The target was an antibiotic biosynthesis monooxygenase from Novosphingobium sp., possibly one domain of it: MITYIAHMRVRRENSDAYKALIDEMAANVQAHEPGVVFYESFISDSDPEAWVVIEVYRDEAAFKAHWETDYIRPSVERTKPLIEEGSLEIRRYVSP

The starting design was a 92-residue helical minibinder: SEEGLEDDEAIIIGVLAAIAALNKNPAEAARRKGLSDEELEAALRRRRRRLREFVERLAERKGLSPELKQRLLDAVDRESDAFREEIFAARR

Predicted starting complex, target first:
């Protein structure tokens, strides 16, 4: 299993737009990608600009297939301007 | 099935990763320093409630077994208790 933890900041004025895009991505993942077992976003209770997205893939093939979908690249392009520049931090974890 | 058991583990990992990621937010840590003990207790209770509500929605949306749902609720409760202990230890 492979886990990605993405931290980013989203200004309050962009929050609704970002949420809509994340929800759209989650719906695509649920409908088309059984190898992506967990795909959820969270906002800090105390810091409404602090977001985290958690993604758990069954394996490398599931991760590769996710990036080969026709909806991932448009989603990245649409979300990039909503994320505060320089705030995106992604960490990758692999099960032993 | 073997895939079902692996999926259960992936969901548990996902929930635990989310909790760990939320615990590590530096801006949230800074805000907590300005709270009284009573205010902090209330904030931690609200956070636990929201995490439990997330587990309820996740279980419904993904059709999780009652056993897996309960394991996730128990994990939220255990991690919330551990986080509370950590936070109050840091204030002493």
């Amino acid at each position: 299993m492979i886990t990605y933890i993405a931290h980013m900041r989203v200004r309050r004025e962009n929050s609704d737009a970002y949420k809509a895009l994340i929800d759209e991505m989650a719906a695509n993942v649920q409908a088309h990608e059984p190898g992506v077992v967990f795909y959820e976003s969270f906002i800090s209770d105390s810091d409404p600009e602090a977001w985290v997205v958690i993604e758990v893939y069954r394996d490398e093939a599931a991760f590769k297939a996710h990036w080969e979908t026709d909806y991932i690249r448009p989603s990245v392009e649409r979300t990039k301007p909503l994320i505060e520049e320089g705030s995106l931090e992604i960490r990758r974890y692999v099960s032993p | 099935s073997e895939e079902g058991l692996e999926d259960d583990e992936a969901i548990i990992i996902g929930v635990l990763a989310a909790i760990a990621a939320l615990n590590k937010n530096p801006a949230e840590a800074a805000r907590r320093k300005g709270l009284s003990d009573e205010e902090l207790e209330a904030a931690l209770r609200r956070r636990r409630r929201r995490l439990r509500e997330f587990v309820e929605r996740l279980a419904e949306r993904k059709g999780l077994s009652p056993e897996l749902k309960q394991r996730l609720l128990d994990a939220v409760d255990r991690e919330s208790d551990a986080f509370r202990e950590e936070i109050f230890a840091a204030r002493r």

The site lay mostly on the target's strands, where Ile5, Val37, Phe38, Phe42, Val52 and Ile54 formed a hydrophobic surface. Around it stood the target's Glu40, Arg58 and a polar loop running from Ser44 to Asp47. The binder met this face with its first two helices. All structures and binding effects described here came from computer modelling, and none was measured.

The first variant made two replacements in the binder's first helix, Asn25→Arg and Glu28→His. Asn25 had only grazed the target, while Glu28 had hydrogen-bonded to target Ser44 and Ser46. The pair was expected to hurt binding severely. No reliable complex emerged, perhaps because the hydrogen bonds were disturbed or because arginine crowded the loop.

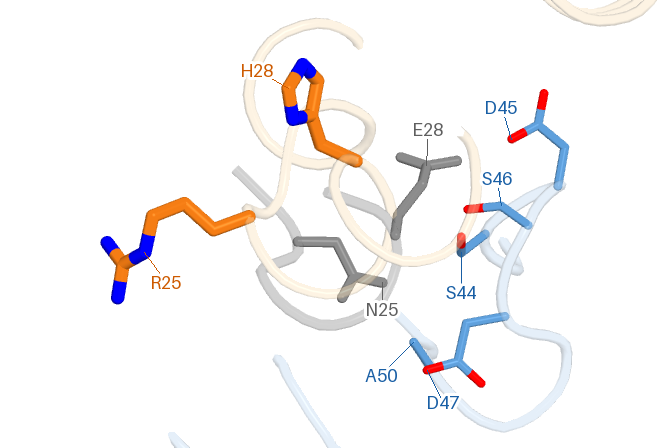
Glu28→His and Asn25→Arg near target Ser44, Ser46 and Asp47, with old side chains gray, new ones orange and target residues blue. Dashes in these pictures mark polar contacts in a single prediction; the text follows the consensus of the predictions, so the two can differ.

With the starting design still the current lead, the next variant combined Ile13→Tyr and Phe54→Asn. Ile13 had rested on target Met1, and Phe54, in the second helix, on target Phe38, Glu40 and Phe42. These changes were expected to hurt greatly. Tyr13 lay against target Thr3, while Asn54 held no steady contact. A small amide probably could not replace a ring among aromatic neighbours, though the tyrosine may have shared the blame.

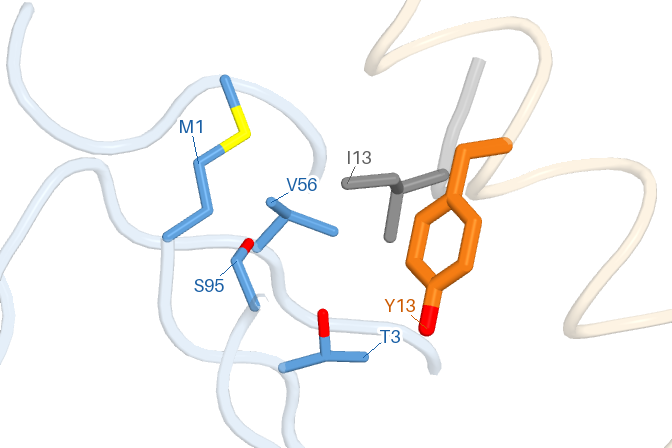
Ile13→Tyr beside target Met1 and Thr3.

Ala18→Ile was tried with Arg31→Val. Ala18 had touched target Phe42; Arg31 had lain along target Ser46 and Asp47, hydrogen-bonding to the serine's backbone. Predicted binding hardly moved, and the lead stayed. Ile18 reached target Phe38 and Ile54 as well as Phe42, while Val31 kept only its packing on Ser46. Either both changes were minor, or added hydrophobic contact offset the lost bond.

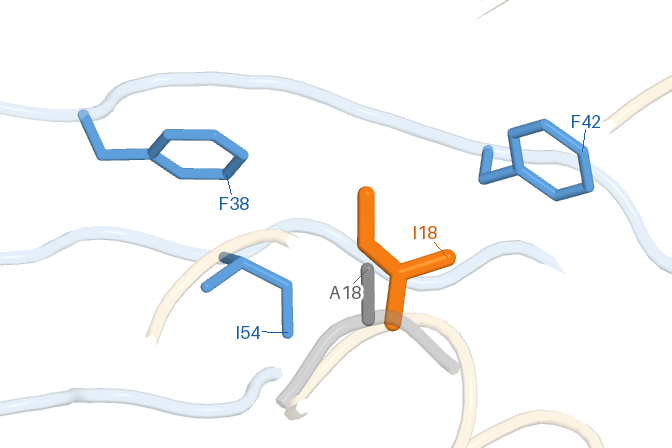
Ala18→Ile among target Phe38, Phe42 and Ile54.

Arg31→Val, at the same loop contact, then appeared with Lys62→Tyr. Lys62, in the second helix, had hydrogen-bonded to the backbone of target Val37. This combination was expected to hurt badly, and the binder found no dependable placement. Since Val31 had been tolerated with another partner, suspicion fell on the stiff tyrosine, which may have been unable to reach the backbone as a flexible lysine could.

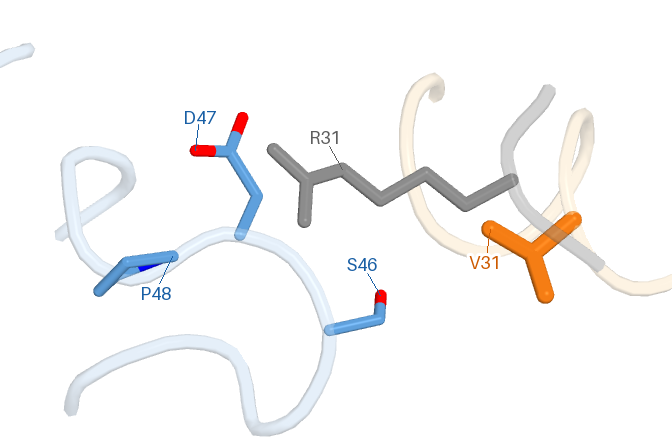
Arg31→Val near target Ser46 and Asp47.

Asp7→Thr and Glu28→Met each removed an acid from the first helix. Asp7 had touched target Val37 and formed a salt bridge with target Arg58; Glu28 had bonded to the loop serines. A large loss of binding was predicted, with no trustworthy complex. Threonine cannot form a salt bridge and methionine accepts hydrogen bonds poorly, so either replacement could have been responsible.

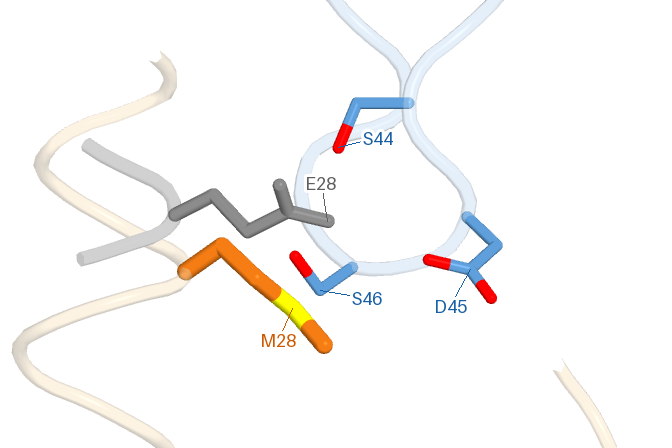
Glu28→Met beside target Ser44, Asp45 and Ser46.

Ile11→Val shortened a side chain lying on target Val37, and Phe54→Met changed the ring that spanned target Phe38, Glu40 and Phe42. Together they were expected to hurt considerably. Val11 shifted to Phe38, Met54 retained only Phe42, and binder Lys62 lost its backbone bond. Both variants lacking Phe54 had now fared poorly, suggesting that its broad, flat ring mattered beyond simple hydrophobicity.

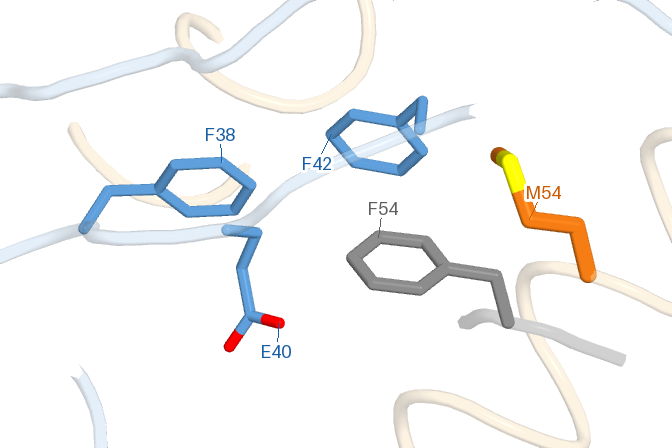
Phe54→Met against target Phe38, Glu40 and Phe42.

Next came Gly14→Ala and Arg47→Gln. Gly14 had sat just within reach of target Phe38, Ile54 and Val56, and binder Arg47 had leaned on target Asp45. The variant was expected to hurt, though less drastically. Ala14 packed on Phe38 and Gln47 lost steady contact, while binder Ala10, Ile13 and Ala17 each gave up a partner. Even a methyl group may have nudged the helix away, although removing a positive charge beside Asp45 could also have counted.

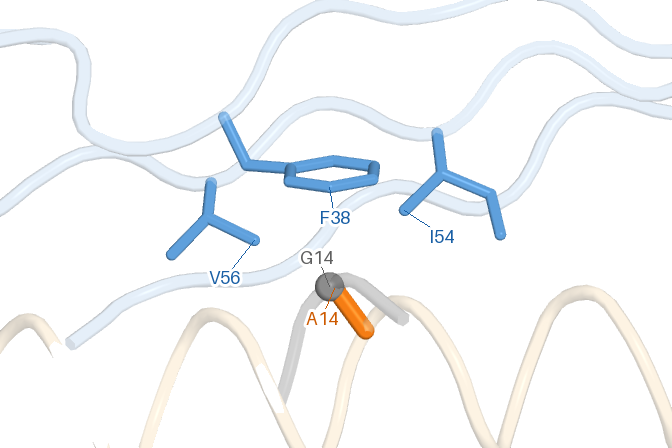
Gly14→Ala facing target Phe38, Ile54 and Val56.

Ala17→Trp was paired with Arg50→His. Ala17 had nestled against target Ile5 and Ile54, and binder Arg50 had formed a salt bridge with target Asp45. The replacements were expected to hurt sharply, and no convincing complex formed. Tryptophan was plausibly too large for a place where the helix ran so close to the strands, but its effect could not be separated from the histidine's.

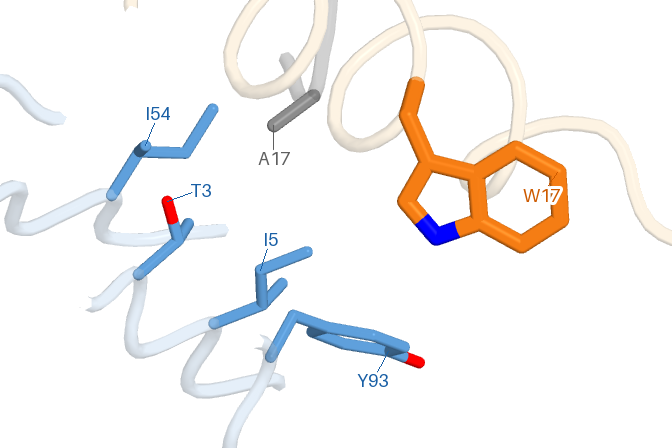
Ala17→Trp near target Thr3, Ile5 and Ile54.

Glu28→Gln turned the acid bonded to the loop serines into an amide. Alongside it, Arg61→His changed a residue that had packed on target Gln30 and formed a salt bridge with target Glu40. Binding was again predicted to suffer heavily, and the binder's position was uncertain. Glutamine preserves size but not charge, while histidine is shorter than arginine and mostly neutral, so both polar contacts may have weakened.

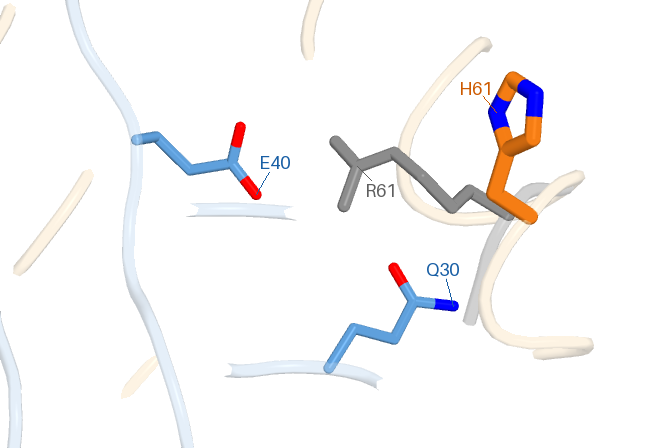
Arg61→His near target Gln30 and Glu40, with the two binders superimposed.

Leu22→Arg and Glu28→Phe followed. Leu22 had packed on target Phe42 and Val52, and Glu28 had its hydrogen bonds to Ser44 and Ser46. This pair was expected to hurt a great deal, yielding no credible complex. A charge on the hydrophobic surface and a ring against the polar loop both looked like mismatches. Every variant replacing Glu28 had done badly, but each carried a second suspect.

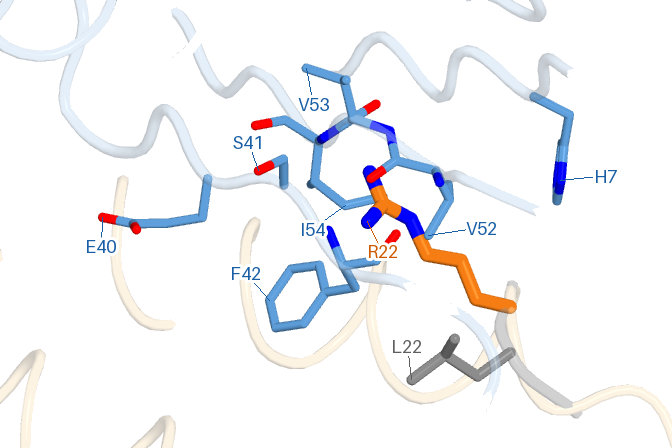
Leu22→Arg near target Phe42, Val52 and Ile54, with the two binders superimposed.

Lys33→Tyr, in the first helix, and Ala82→Arg, in the third, changed residues with no steady hold on the target. They were expected to help, and this variant became the current lead. Tyr33 packed on target Asp45 and Ser46, while Arg82 made no lasting contact. Binder Arg32 also settled against the loop, although near the like charge of target Arg9, and Arg31 lost its backbone bond. Wider coverage of the loop was a plausible cause, but neither replacement was tested alone.

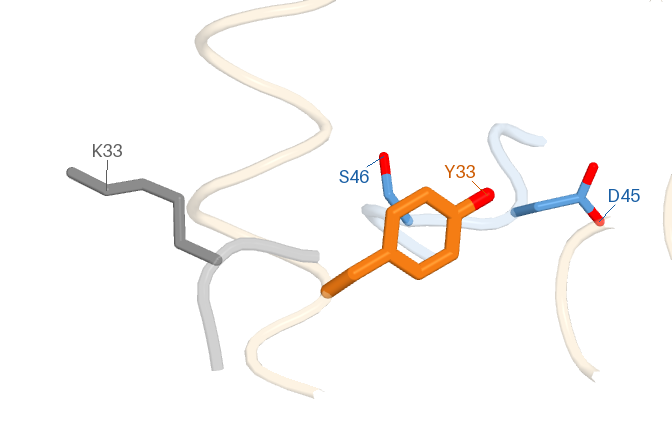
Lys33→Tyr beside target Asp45 and Ser46, with the two binders superimposed.

On this new background, Val15→Tyr and Ala21→Asp altered residues that had rested on target Phe38 and Val52, respectively. The variant was expected to hurt markedly and gave no reliable arrangement of the chains. Burying a carboxylate against valine is usually costly, and tyrosine may have needed more room than was available.

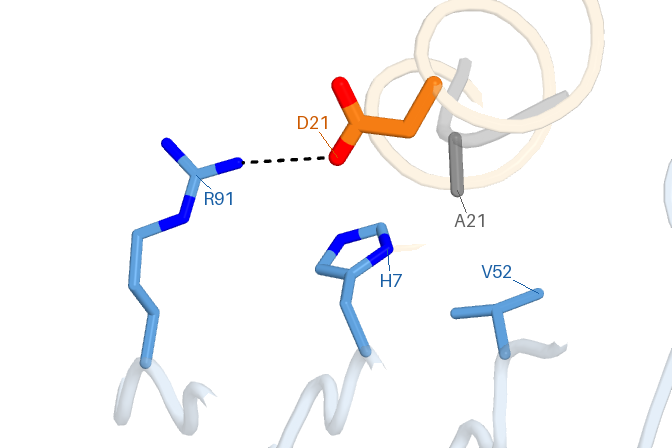
Ala21→Asp near target His7, Val52 and Arg91.

Leu5→Ala and Pro26→Leu involved binder positions that had made no consistent contact. The pair was expected to help, and both were carried into the current lead. Ala5 remained free of the target, and Leu26 only brushed target Ser46. However, binder Asn25 gained a hydrogen bond to target His7, Ala29 met Ser46 and Tyr33 packed on target Asp47, while Arg32 left the loop. Removing a proline may have let the helix reseat itself, making the benefit indirect.

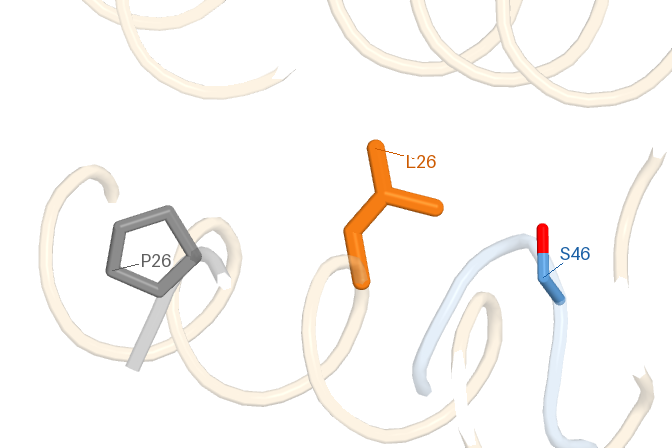
Pro26→Leu near target Ser46, with the two binders superimposed.

Leu35→Met changed a binder loop residue that had skimmed target Ser46, and Glu60→Ala a second-helix residue without a steady partner. They were expected to make little difference and were not kept. The contacts stayed as they were, consistent with both positions being peripheral.

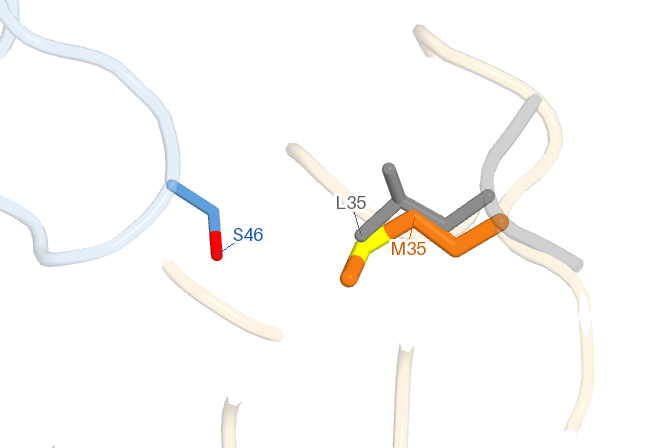
Leu35→Met near target Ser46.

Ile12→Gln, at a position with no regular contact, accompanied Arg50→Gln, which removed the salt bridge to target Asp45. Predicted binding was essentially unchanged. Gln50 hydrogen-bonded to the backbone of target Ile43, binder Arg46 took over the bridge to Asp45, and binder Glu3 paired with target Arg58. These substitute contacts may have covered the loss.

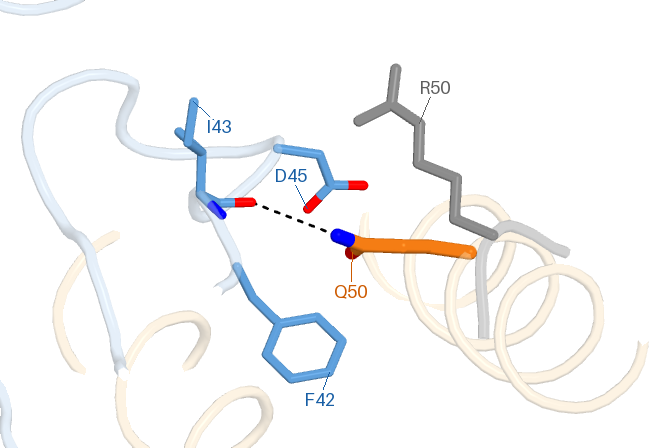
Arg50→Gln beside target Phe42, Ile43 and Asp45.

Leu35→Met and Arg50→Gln were then combined, again changing the light touch on target Ser46 and the bridge to target Asp45. The result was expected neither to help nor to hurt. Gln50 returned to the Ile43 backbone and binder Arg46 to Asp45, suggesting that the acid could accept either arginine.

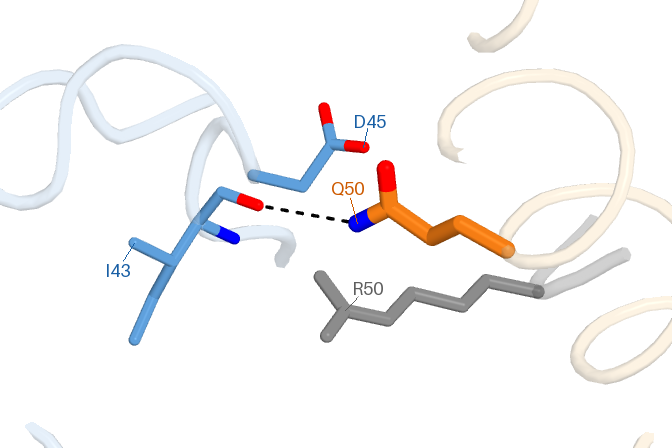
Arg50→Gln between target Ile43 and Asp45.

Another variant joined Arg50→Gln, at the Asp45 bridge, to Phe88→Leu, at a third-helix position with no steady target contact. No real change in binding was expected, so the lead stood. Leu88 gained no partner, and the same handover to Arg46 occurred. Its recurrence made the lost Arg50 bridge a less likely explanation than Trp17 for the earlier setback with Ala17→Trp and Arg50→His.

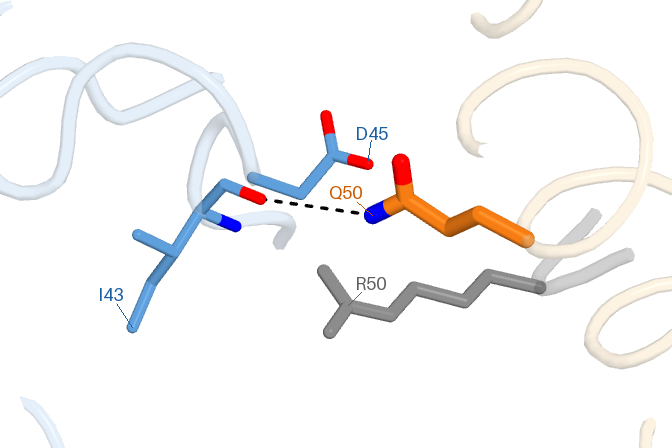
Arg50→Gln with target Ile43 and Asp45.

Asn25→Met came with Tyr33→Asn. In the current lead, Asn25 had hydrogen-bonded to target His7 and touched Ser44, while Tyr33 had packed on and bonded to target Asp47. The net effect was predicted to be neutral, and neither was retained. Met25 spread across target His7, Ser44, Ala50 and Val52, whereas Asn33 had no steady contact. The methionine may have compensated for the missing ring, or Tyr33 may have mattered less than it seemed.

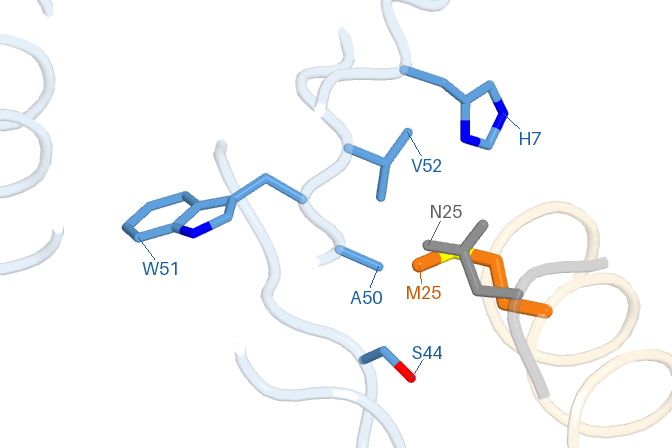
Asn25→Met among target His7, Ser44, Ala50 and Val52.

Ala18→Leu enlarged a residue touching target Phe42, and Leu26→Val shortened one at the fringe of target Ser46. Binding was expected to stay about level. Leu18 added contact with target Ile54, and Val26 still only grazed the loop. As with isoleucine earlier, position 18 apparently had room for a larger hydrophobic group without clearly profiting from it.

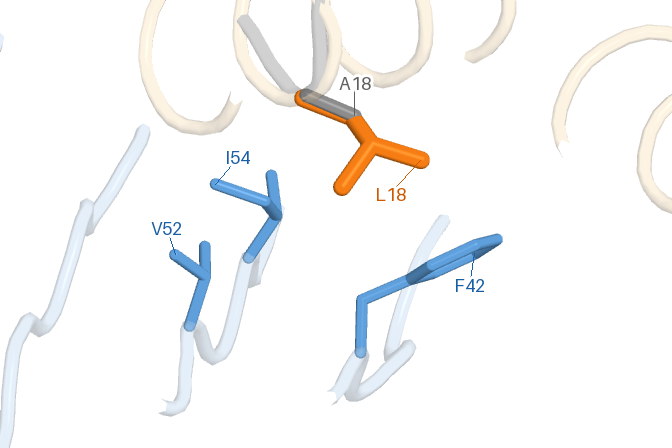
Ala18→Leu near target Phe42, Val52 and Ile54.

The best design overall therefore carried Leu5→Ala, Pro26→Leu, Lys33→Tyr and Ala82→Arg. It was predicted to bind better than the start, with a confidently modelled interface.

Its sequence was: SEEGAEDDEAIIIGVLAAIAALNKNLAEAARRYGLSDEELEAALRRRRRRLREFVERLAERKGLSPELKQRLLDAVDRESDRFREEIFAARR

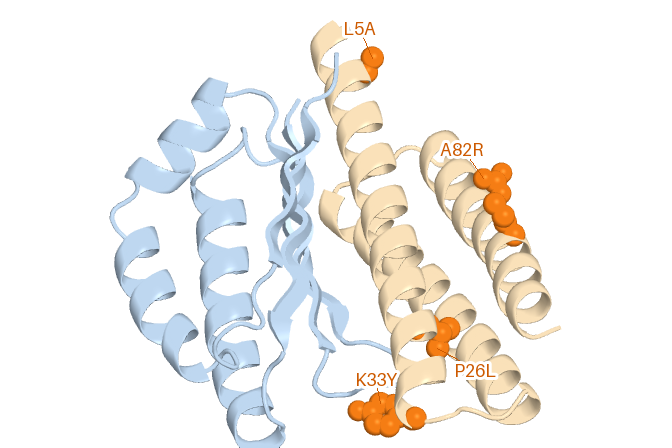
The whole final complex, with the target pale blue, the binder pale orange and side chains that differ from the start as orange spheres.

The predictions favored a close hydrophobic fit against the target's strands, though paired replacements left each position's role an inference. On the binder, that meant small residues at Gly14, Ala17 and Ala21, aliphatic ones at Ile11, Val15 and Leu22, and an aromatic ring at Phe54 over target Phe38 and Phe42. Around this core they favored keeping binder Asp7 opposite target Arg58, Arg61 opposite Glu40, Lys62 at the Val37 backbone, and an arginine within reach of Asp45.

Near the target's polar loop, the preferred helix lacked proline at position 26 and offered either Tyr33 or extra packing from Met25. Keeping Glu28 remained prudent, although it held no steady contact in the final model. Binder positions 18, 35 and 50 allowed some variation. The changes to avoid, according to the predictions, were bulky rings where the helix lay close to the strands, charges on the hydrophobic surface, and loss of the binder's Phe54 ring.